# Editing an antibody Fv against a bacterial stress-response A/B barrel domain-containing protein

Target sequence: MAKPIRHMVIFNLIHQKDSQEELKFLKDGQELLTSIPVVKDFQVLRQISSKNDYNFGFSMIFETSEDYAAYNNHPVHKAFVASRWEKEVTKFLEIDFEDFTEK

Starting Fv, with each chain numbered sequentially: VH: EVQLVQSGAEVKKPGSSVKVSCKASGYTDTRYIISWVRQAPGQGLEWMGVIITWFGYINYAQKFQGRVTITADESTSTAYMELSSLRSEDTAVYYCARFDDYTQSASDYWGQGTLVTVSS VL: NFMLTQPHSVSESPGKTVTISCTRSSGNIRSQFVQWYQQRPGSAPTTVIYENRNRHSGVPDRFSGSIDSSSNSASLTISGLKTEDEADYYCQSHYNPRTGEVFGGGTKLTVL

A model of the two together, with the target as the first chain:
């Protein structure tokens, strides 16, 4: 029985806080990444914790590890990474979870 | 049912340009990813470039950079590949291929091919 | 910036099994999905295997795809060979912005 994967990335952008470029990145990311059929429950998130210095997050769910692999290999995802992410994100952490069960 | 129908065969002189069309029919989704691939007589398949229409993203193989232009017209569901400064070694069958992720069965559909012959 | 190397030709008798290899020259074979295409003379390629091992709709289960990380290669295996399987077969590494789509050189399968 395959477990869903919550894929998260927390990140900072090169853009000035509250700029149009910042908003555009977040909106474009949502629009492009949700166009990939295996992406479920996509969220754009703002940091509210004082205990780290990452300002934003994307969160999504993949129903299976095969769906996650399809996402990573998807031309839209690869194009977004090369043309936007690599140019505009200054740092990030990838955080992947599955539901915790004792067995 | 999904079909990619390409424009007809062309005979061109060296130094000229060719523009091949690729019309999608039978699609329920207006967003698409089209790759262009060519095959010289007796040779293998060679990738030329890709367009992701709703992203506005285009990428070309380094070999063709500067000679190839890939475009799309969403109103007619048609993609185009134009190759300029033609040489005899550009004689090939040119294919469009669509990546289909609609059913999560991700696979390519291919047009029937367009023969371009470059001769003096 | 890598190549996919296939044998130029393979042949085998009807009813037997053939395996066509596809070896990646640099980087990991698992970095991109591998597809397999069949091309008969005078026709456009058609998809046989996508995403390493999945058969395209209508493809018989005697066709299978596999990945071997230790040899950095993919393989297409055709069991119970039939004369209709005679064709050219290409492996292809899925799109990557740096390298594009990379095709193997192709393998001519002859069924004798």
């Amino acid at each position: 029985m395959a477990k869903p994967i919550r894929h998260m990335v927390i990140f900072n952008l090169i853009h000035q806080k509250d700029s149009q470029e910042e908003l555009k990145f977040l909106k474009d990311g949502q629009e492009l990444l949700t166009s990939i059929p295996v992406v479920k429950d996509f969220q754009v998130l703002r940091q509210i914790s004082s205990k780290n210095d990452y300002n934003f997050g994307f969160s999504m769910i993949f129903e299976t590890s095969e769906d996650y692999a399809a996402y990573n290999n998807h031309p839209v995802h690869k194009a977004f990474v090369a043309s936007r992410w690599e140019k505009e994100v200054t740092k990030f952490l990838e955080i992947d979870f599955e539901d915790f069960t004792e067995k | 049912e999904v079909q990619l129908v390409q424009s007809g065969a062309e005979v061109k002189k060296p130094g000229s340009s060719v523009k091949v069309s690729c019309k999608a029919s039978g699609y329920t989704d207006t967003r698409y990813i089209i790759s262009w691939v060519r095959q010289a007589p007796g040779q293998g398949l060679e990738w030329m470039g890709v367009i992701i229409t709703w992203f506005g993203y285009i990428n070309y193989a380094q070999k063709f950079q500067g000679r190839v232009t890939i475009t799309a017209d969403e109103s007619t569901s048609t993609a185009y590949m134009e190759l300029s400064s033609l040489r005899s070694e550009d004689t090939a069958v040119y294919y469009c291929a669509r990546f289909d992720d609609y059913t999560q069965s991700a696979s390519d559909y291919w047009g029937q091919g367009t023969l371009v012959t470059v001769s003096s | 910036n890598f190549m996919l190397t296939q044998p130029h030709s393979v042949s085998e008798s009807p009813g037997k099994t053939v395996t066509i290899s596809c070896t990646r020259s640099s980087g990991n074979i698992r970095s991109q999905f591998v597809q397999w295409y069949q091309q008969r003379p005078g026709s456009a390629p058609t998809t046989v295997i996508y995403e390493n091992r999945n058969r395209h709709s209508g493809v018989p289960d005697r066709f299978s795809g596999s990945i071997d990380s230790s040899s950095n290669s993919a393989s297409l295996t055709i069991s119970g060979l039939k004369t209709e399987d005679e064709a050219d077969y290409y492996c292809q590494s899925h799109y990557n912005p740096r390298t594009g789509e990379v095709f193997g050189g192709g393998t001519k399968l002859t069924v004798l």

All structures and changes in binding described here were computed, not measured.

Round 1. Heavy-chain Tyr57→Leu replaced a ring that lay against target Ala79 and Ser83. Binding held roughly steady, per the model, and the starting Fv remained the working design. In a shifted pose, the leucine met target Leu32, Ala79 and Phe80, while heavy-chain Trp54 lost its hydrogen bond to target Ser35. Gains and losses may have cancelled.

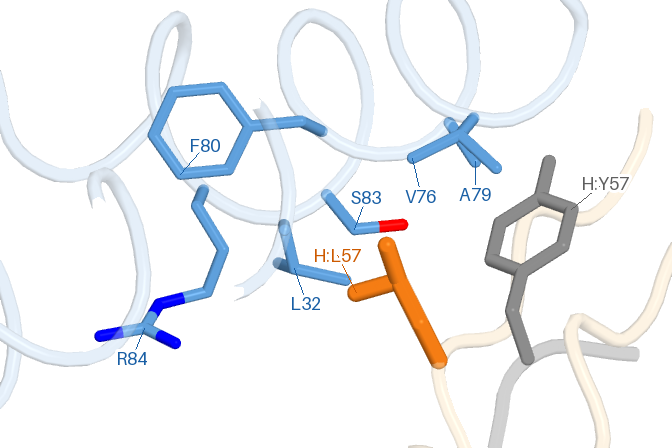
Heavy-chain Tyr57→Leu, with the old side chain gray, the new one orange, and target residues including Leu32, Ala79 and Phe80 blue. In every panel, a dashed line is a polar contact in that particular model; the text counts only contacts that most of the models share.

Round 2. Light-chain Asn96→Asp charged a residue that only grazed target Lys78. The variant was predicted to bind more avidly and became the working design. Asp96 formed a salt bridge with that lysine, probably helping because it supplied a complementary charge without adding bulk.

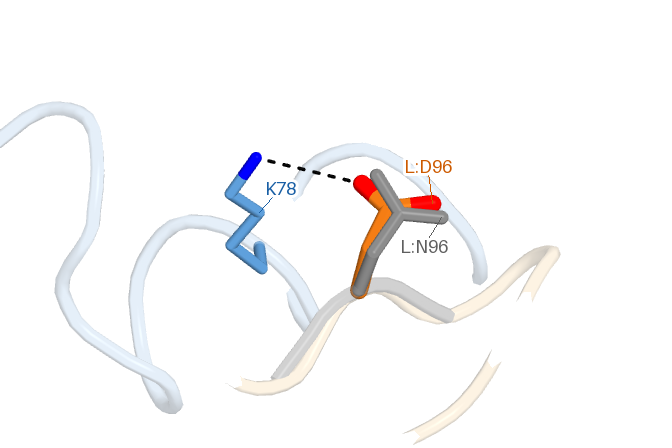
Light-chain Asn96→Asp beside target Lys78.

Round 3. The edits were heavy-chain Trp54→Tyr + light-chain Pro97→Glu. The tryptophan had hydrogen-bonded to target Ser35 and touched Val76; the proline had rested on target Lys78 and Ala82. The variant was expected to bind less tightly. Tyr54 reached target Leu32 but left Ser35, Glu97 made little contact, and the light-chain Asp96 salt bridge disappeared. Either edit could have been responsible.

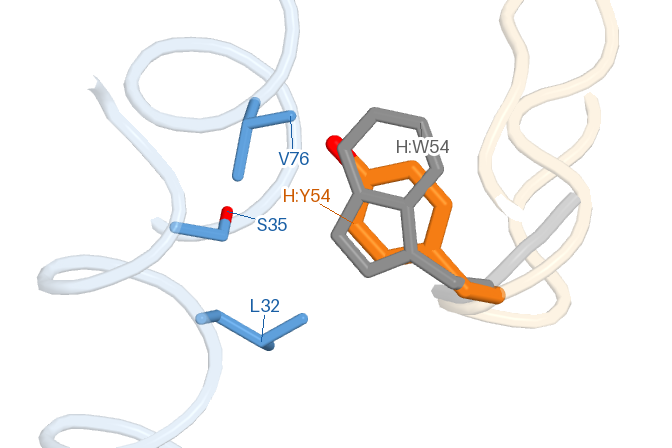
Heavy-chain Trp54→Tyr with target Leu32, Ser35 and Val76.

Round 4. Heavy-chain Ile52→Leu reshaped a side chain seated on target Pro75 and Val76. Modelled binding dropped sharply, and the Fv could not be placed reliably. Since leucine differs from isoleucine only in its branching, shape may have mattered here as well as hydrophobicity.

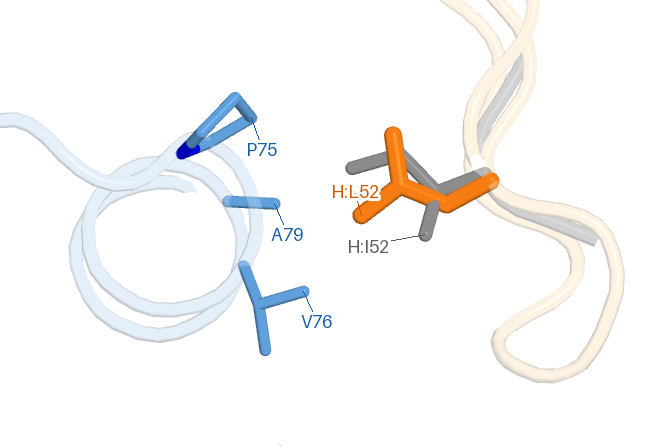
Heavy-chain Ile52→Leu near target Pro75, Val76 and Ala79.

Round 5. Heavy-chain Tyr57→Leu again removed the ring lying on target Ala79 and Ser83, now with light-chain Asp96 present. The variant was predicted to bind far less avidly than the working design. No dependable pose emerged to explain the contrast with round 1, a caution against assuming that a tolerated edit transfers between designs.

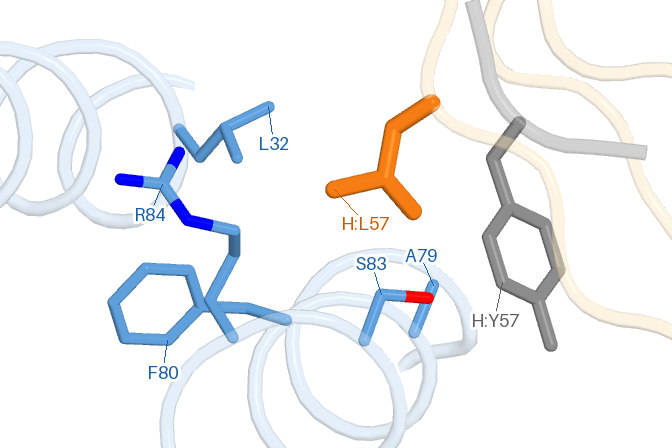
Heavy-chain Tyr57→Leu with target Leu32, Ala79, Phe80 and Ser83.

Round 6. Heavy-chain Ile52→Tyr put an aromatic ring where isoleucine met target Pro75 and Val76. The Fv was expected to bind much less tightly, and its placement was uncertain. Together with round 4, this suggested a site fitted closely to isoleucine.

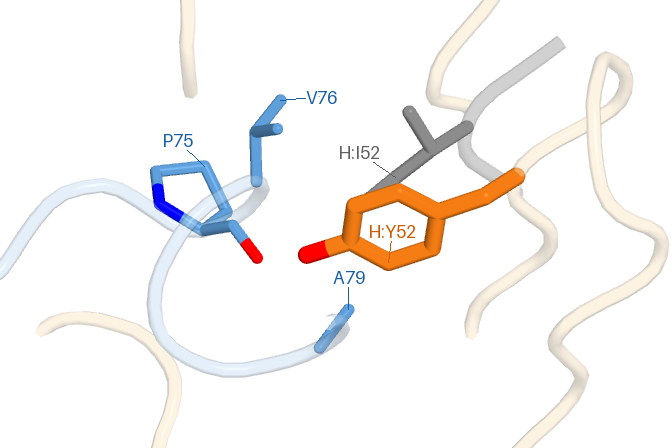
Heavy-chain Ile52→Tyr near target Pro75, Val76 and Ala79.

Round 7. Light-chain Tyr95→Phe + Pro97→Ile altered a tyrosine touching target Pro75 and a proline touching target Lys78 and Ala82. Computed binding fell steeply. Both replacements kept those partners, and Phe95 added a backbone hydrogen bond to target Lys78, so the contacts did not account for the decline.

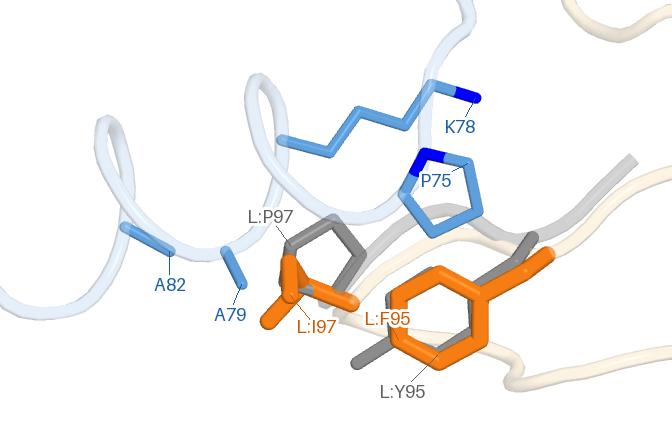
Light-chain Tyr95→Phe + Pro97→Ile with target Pro75, Lys78, Ala79 and Ala82.

Round 8. Heavy-chain Phe55→Leu shrank a side chain nestled against target Leu32, Ala79 and Phe80. The variant was predicted to bind far less avidly and had no trustworthy pose. Leucine may have been too small to cover this hydrophobic patch as the flat ring had.

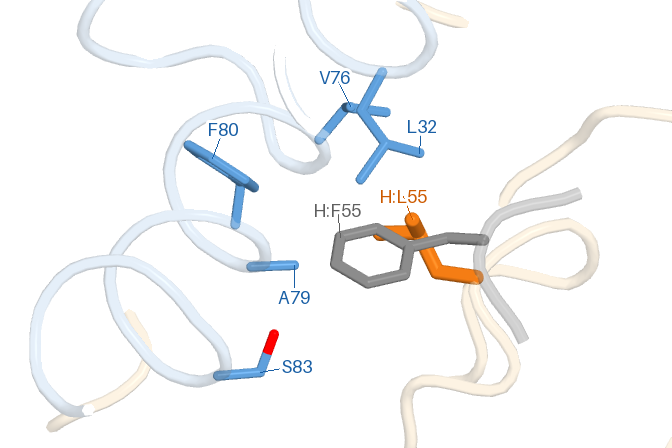
Heavy-chain Phe55→Leu with target Leu32, Ala79 and Phe80.

Round 9. The edits were heavy-chain Tyr57→Trp + light-chain His94→Tyr. The tyrosine had touched target Ala79 and Ser83, and the histidine had hydrogen-bonded to the backbone of target Asn73. The Fv was expected to bind less tightly. Trp57 kept the same partners, while Tyr94 touched the asparagine without that bond. The missing bond or either larger ring could have been the cost.

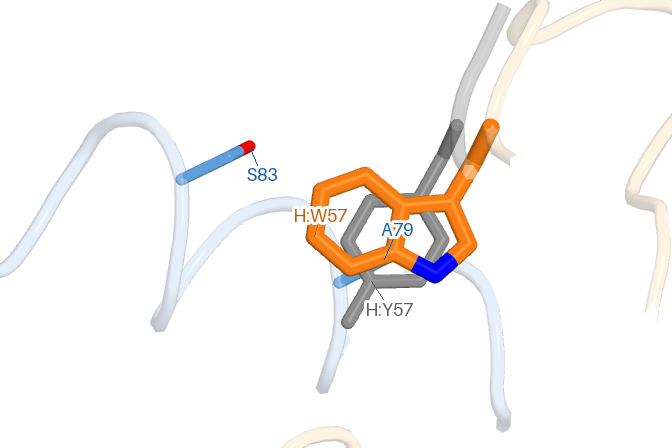
Heavy-chain Tyr57→Trp beside target Ala79 and Ser83.

Round 10. Light-chain Tyr95→Arg exchanged a ring resting on target Pro75 for a flexible, positive side chain. Binding dropped greatly, per the model. The arginine only brushed the target, and light-chain Asp96 lost its salt bridge. Lost packing and a like charge near target Lys78 plausibly both contributed.

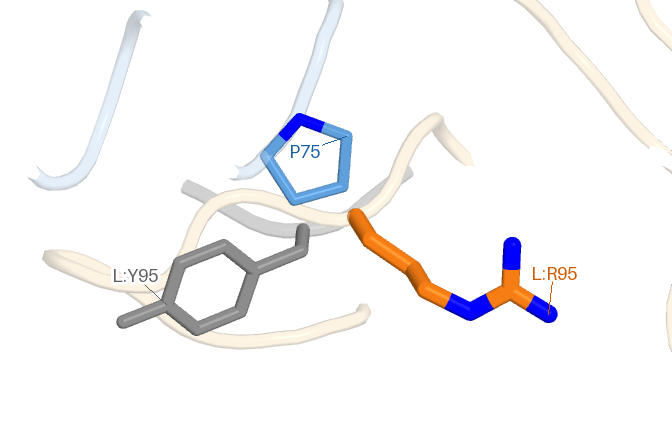
Light-chain Tyr95→Arg beside target Pro75.

Round 11. Light-chain Asp96→Trp replaced the salt-bridge partner of target Lys78. The variant was predicted to bind far less avidly than the working design. The tryptophan lay against target His77, Lys78 and Val81, but light-chain His94 lost its hydrogen bond and light-chain Tyr95 left target Pro75. Broader packing apparently could not make up for the missing charge pair and disturbed neighbours.

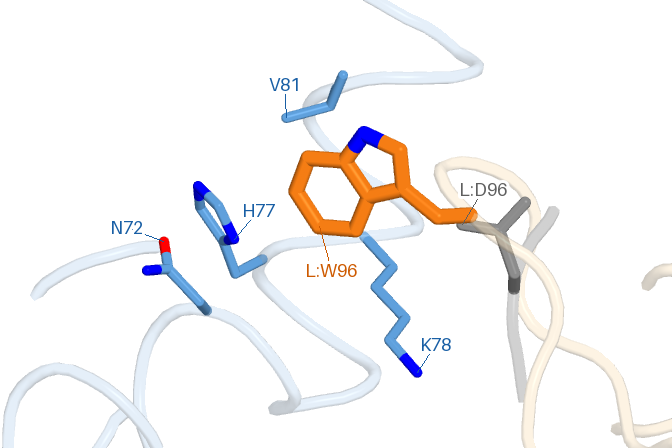
Light-chain Asp96→Trp with target His77, Lys78 and Val81, the old binder superimposed on the new pose.

Round 12. Heavy-chain Asp101→Tyr changed a residue that touched target Pro37 and hydrogen-bonded to target His74, both in loops. The Fv was expected to bind less tightly. The tyrosine leaned on target His74 and Pro75 without the hydrogen bond, suggesting that a short polar group suited the histidine better.

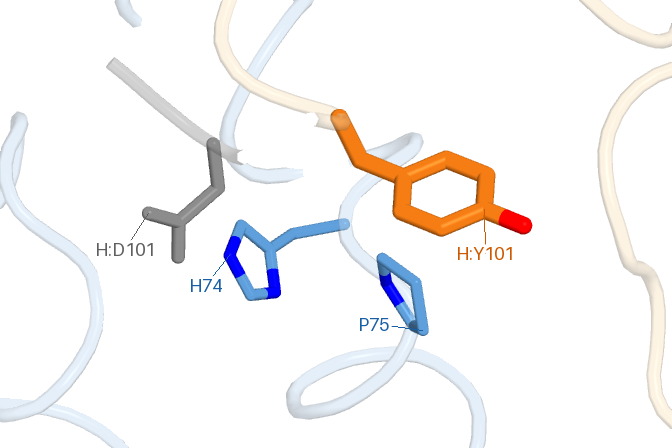
Heavy-chain Asp101→Tyr with target His74 and Pro75, the old binder superimposed on the new pose.

Round 13. Heavy-chain Phe99→Asp + light-chain Phe33→Pro replaced two aromatics. The first had covered target His74 and Pro75; the second had covered target Ala69, Ala70 and Asn73, with a backbone hydrogen bond to the last. Modelled binding fell. Asp99 made no lasting contact, and Pro33 kept only packing against the asparagine. Reduced nonpolar coverage at either site was a likely cause.

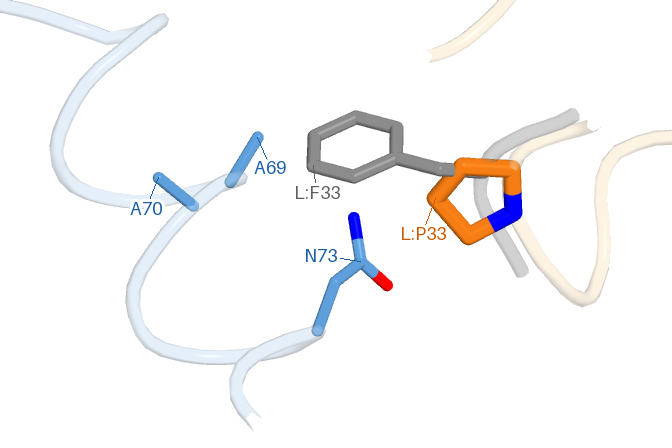
Light-chain Phe33→Pro with target Ala69, Ala70 and Asn73.

Round 14. Light-chain Pro97→Lys altered the residue resting on target Lys78 and Ala82. The variant was predicted to bind about as avidly as the working design and was not kept. The new lysine scarcely reached the target and light-chain Phe33 lost contacts, but fresh hydrogen bonds from light-chain Gln32 and Thr99 may have compensated.

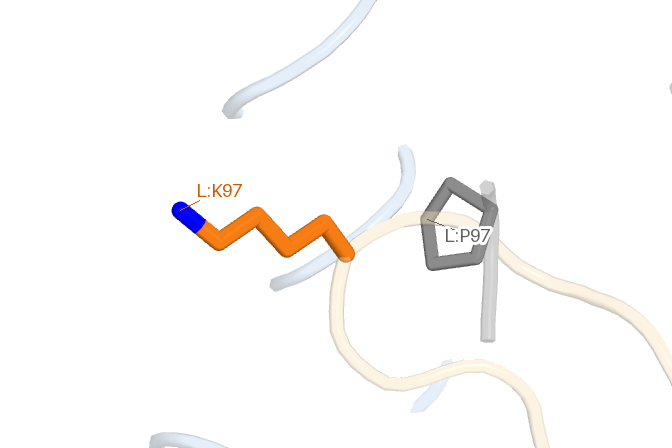
Light-chain Pro97→Lys, the old binder superimposed on the new pose, with no target residue near enough to draw.

Round 15. Heavy-chain Phe55→Leu + light-chain Phe33→Asn removed one ring from target Leu32, Ala79 and Phe80 and another from target Ala69, Ala70 and Asn73. The Fv was expected to bind much less tightly, with no reliable pose. The heavy-chain edit alone had done likewise in round 8, leaving the effect of Asn33 unknown.

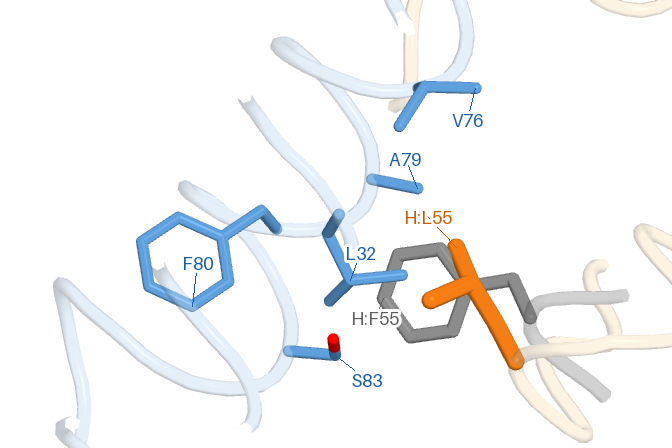
Heavy-chain Phe55→Leu near target Leu32, Val76, Ala79 and Phe80.

Round 16. Heavy-chain Trp54→Met + light-chain Pro97→Asp replaced the indole on target Ser35 and Val76 and the proline on target Lys78 and Ala82. Computed binding dropped sharply, and the pose was unresolved. Methionine could not have donated the indole's hydrogen bond, but, as in round 3, an acid at light-chain position 97 might also have mattered.

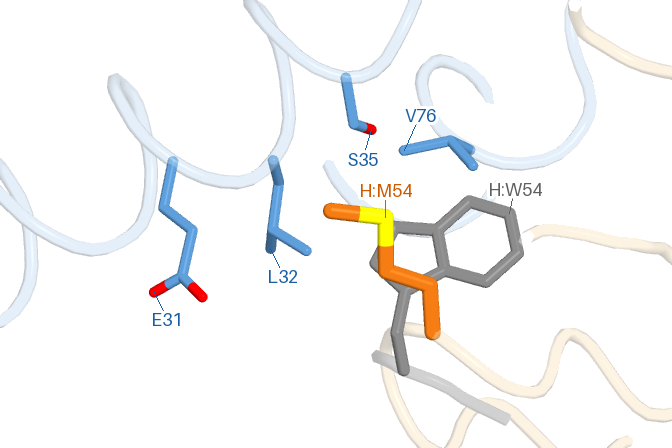
Heavy-chain Trp54→Met with target Leu32, Ser35 and Val76, the variant superimposed on the earlier design's pose.

Round 17. Heavy-chain Phe99→Val + Asp101→Tyr changed two CDR-H3 partners of target His74, which also touched target Pro75 and Pro37, respectively. The variant was predicted to bind far less avidly. Val99 had no stable contact, while Tyr101 met the same residues as in round 12. The steeper decline than with Tyr101 alone suggested that the phenylalanine's reach mattered.

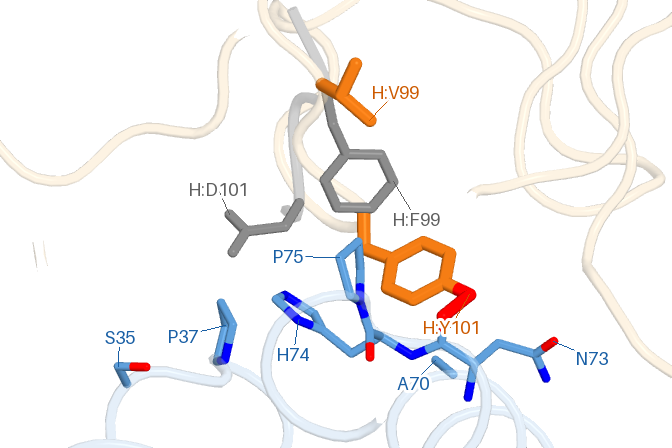
Heavy-chain Phe99→Val + Asp101→Tyr with target Pro37, His74 and Pro75.

Round 18. Heavy-chain Thr103→Asn + light-chain Gln32→Asn changed a threonine with no persistent target contact and a glutamine that skimmed target Asn73 and Lys78. The variant was expected to bind more tightly and became the working design. Neither new residue gained contacts, and light-chain Phe33 and His94 lost their hydrogen bonds to target Asn73. The contacts thus left the gain unexplained, and neither edit could be credited alone.

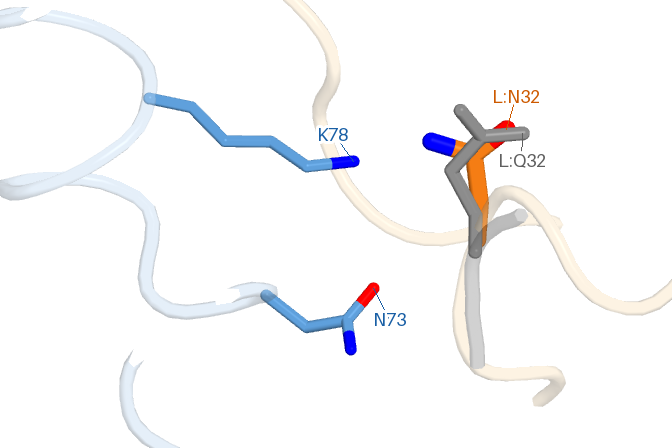
Light-chain Gln32→Asn beside target Asn73 and Lys78.

The best design carried heavy-chain Thr103→Asn + light-chain Gln32→Asn + light-chain Asn96→Asp. It had a confidently modelled interface and was predicted to bind far better than the starting Fv.

Final sequence: VH: EVQLVQSGAEVKKPGSSVKVSCKASGYTDTRYIISWVRQAPGQGLEWMGVIITWFGYINYAQKFQGRVTITADESTSTAYMELSSLRSEDTAVYYCARFDDYNQSASDYWGQGTLVTVSS VL: NFMLTQPHSVSESPGKTVTISCTRSSGNIRSNFVQWYQQRPGSAPTTVIYENRNRHSGVPDRFSGSIDSSSNSASLTISGLKTEDEADYYCQSHYDPRTGEVFGGGTKLTVL

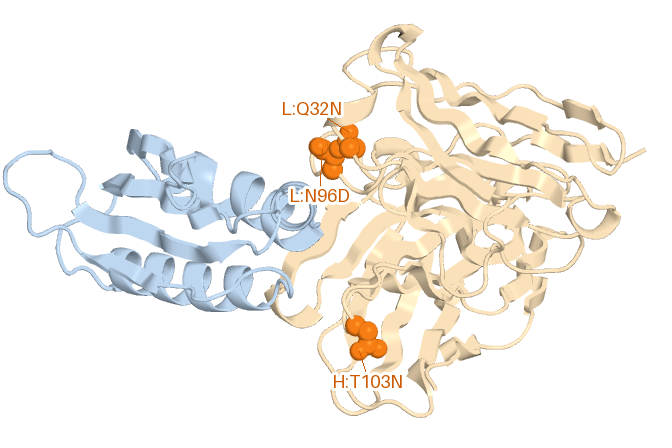
The final complex, with the target pale blue, the binder pale orange, and side chains that differ from the start as orange spheres.

Overall, the predictions favored closely fitted nonpolar side chains on the target's mostly helical site. On the heavy chain, these were Ile52 on target Pro75 and Val76, Phe55 on target Leu32, Ala79 and Phe80, and Phe99 on target His74 and Pro75. Heavy-chain Ile33, never edited, and light-chain Tyr95 also met target Pro75. Tyrosine was the safer choice at heavy-chain position 57. Heavy-chain Trp54 and light-chain Phe33 and His94 looked worth keeping, though they were changed only in paired edits.

The predictions also favored two short acids: light-chain Asp96 paired with target Lys78, the only gain traced to a single edit, and heavy-chain Asp101 hydrogen-bonded to target His74. The asparagines at heavy-chain 103 and light-chain 32 were favored as a pair, and light-chain position 97 tolerated lysine. The modelled results argued against reshaping heavy-chain Ile52, trading the contacting phenylalanines for smaller residues, putting bulky rings in place of either aspartate, or placing arginine at light-chain position 95.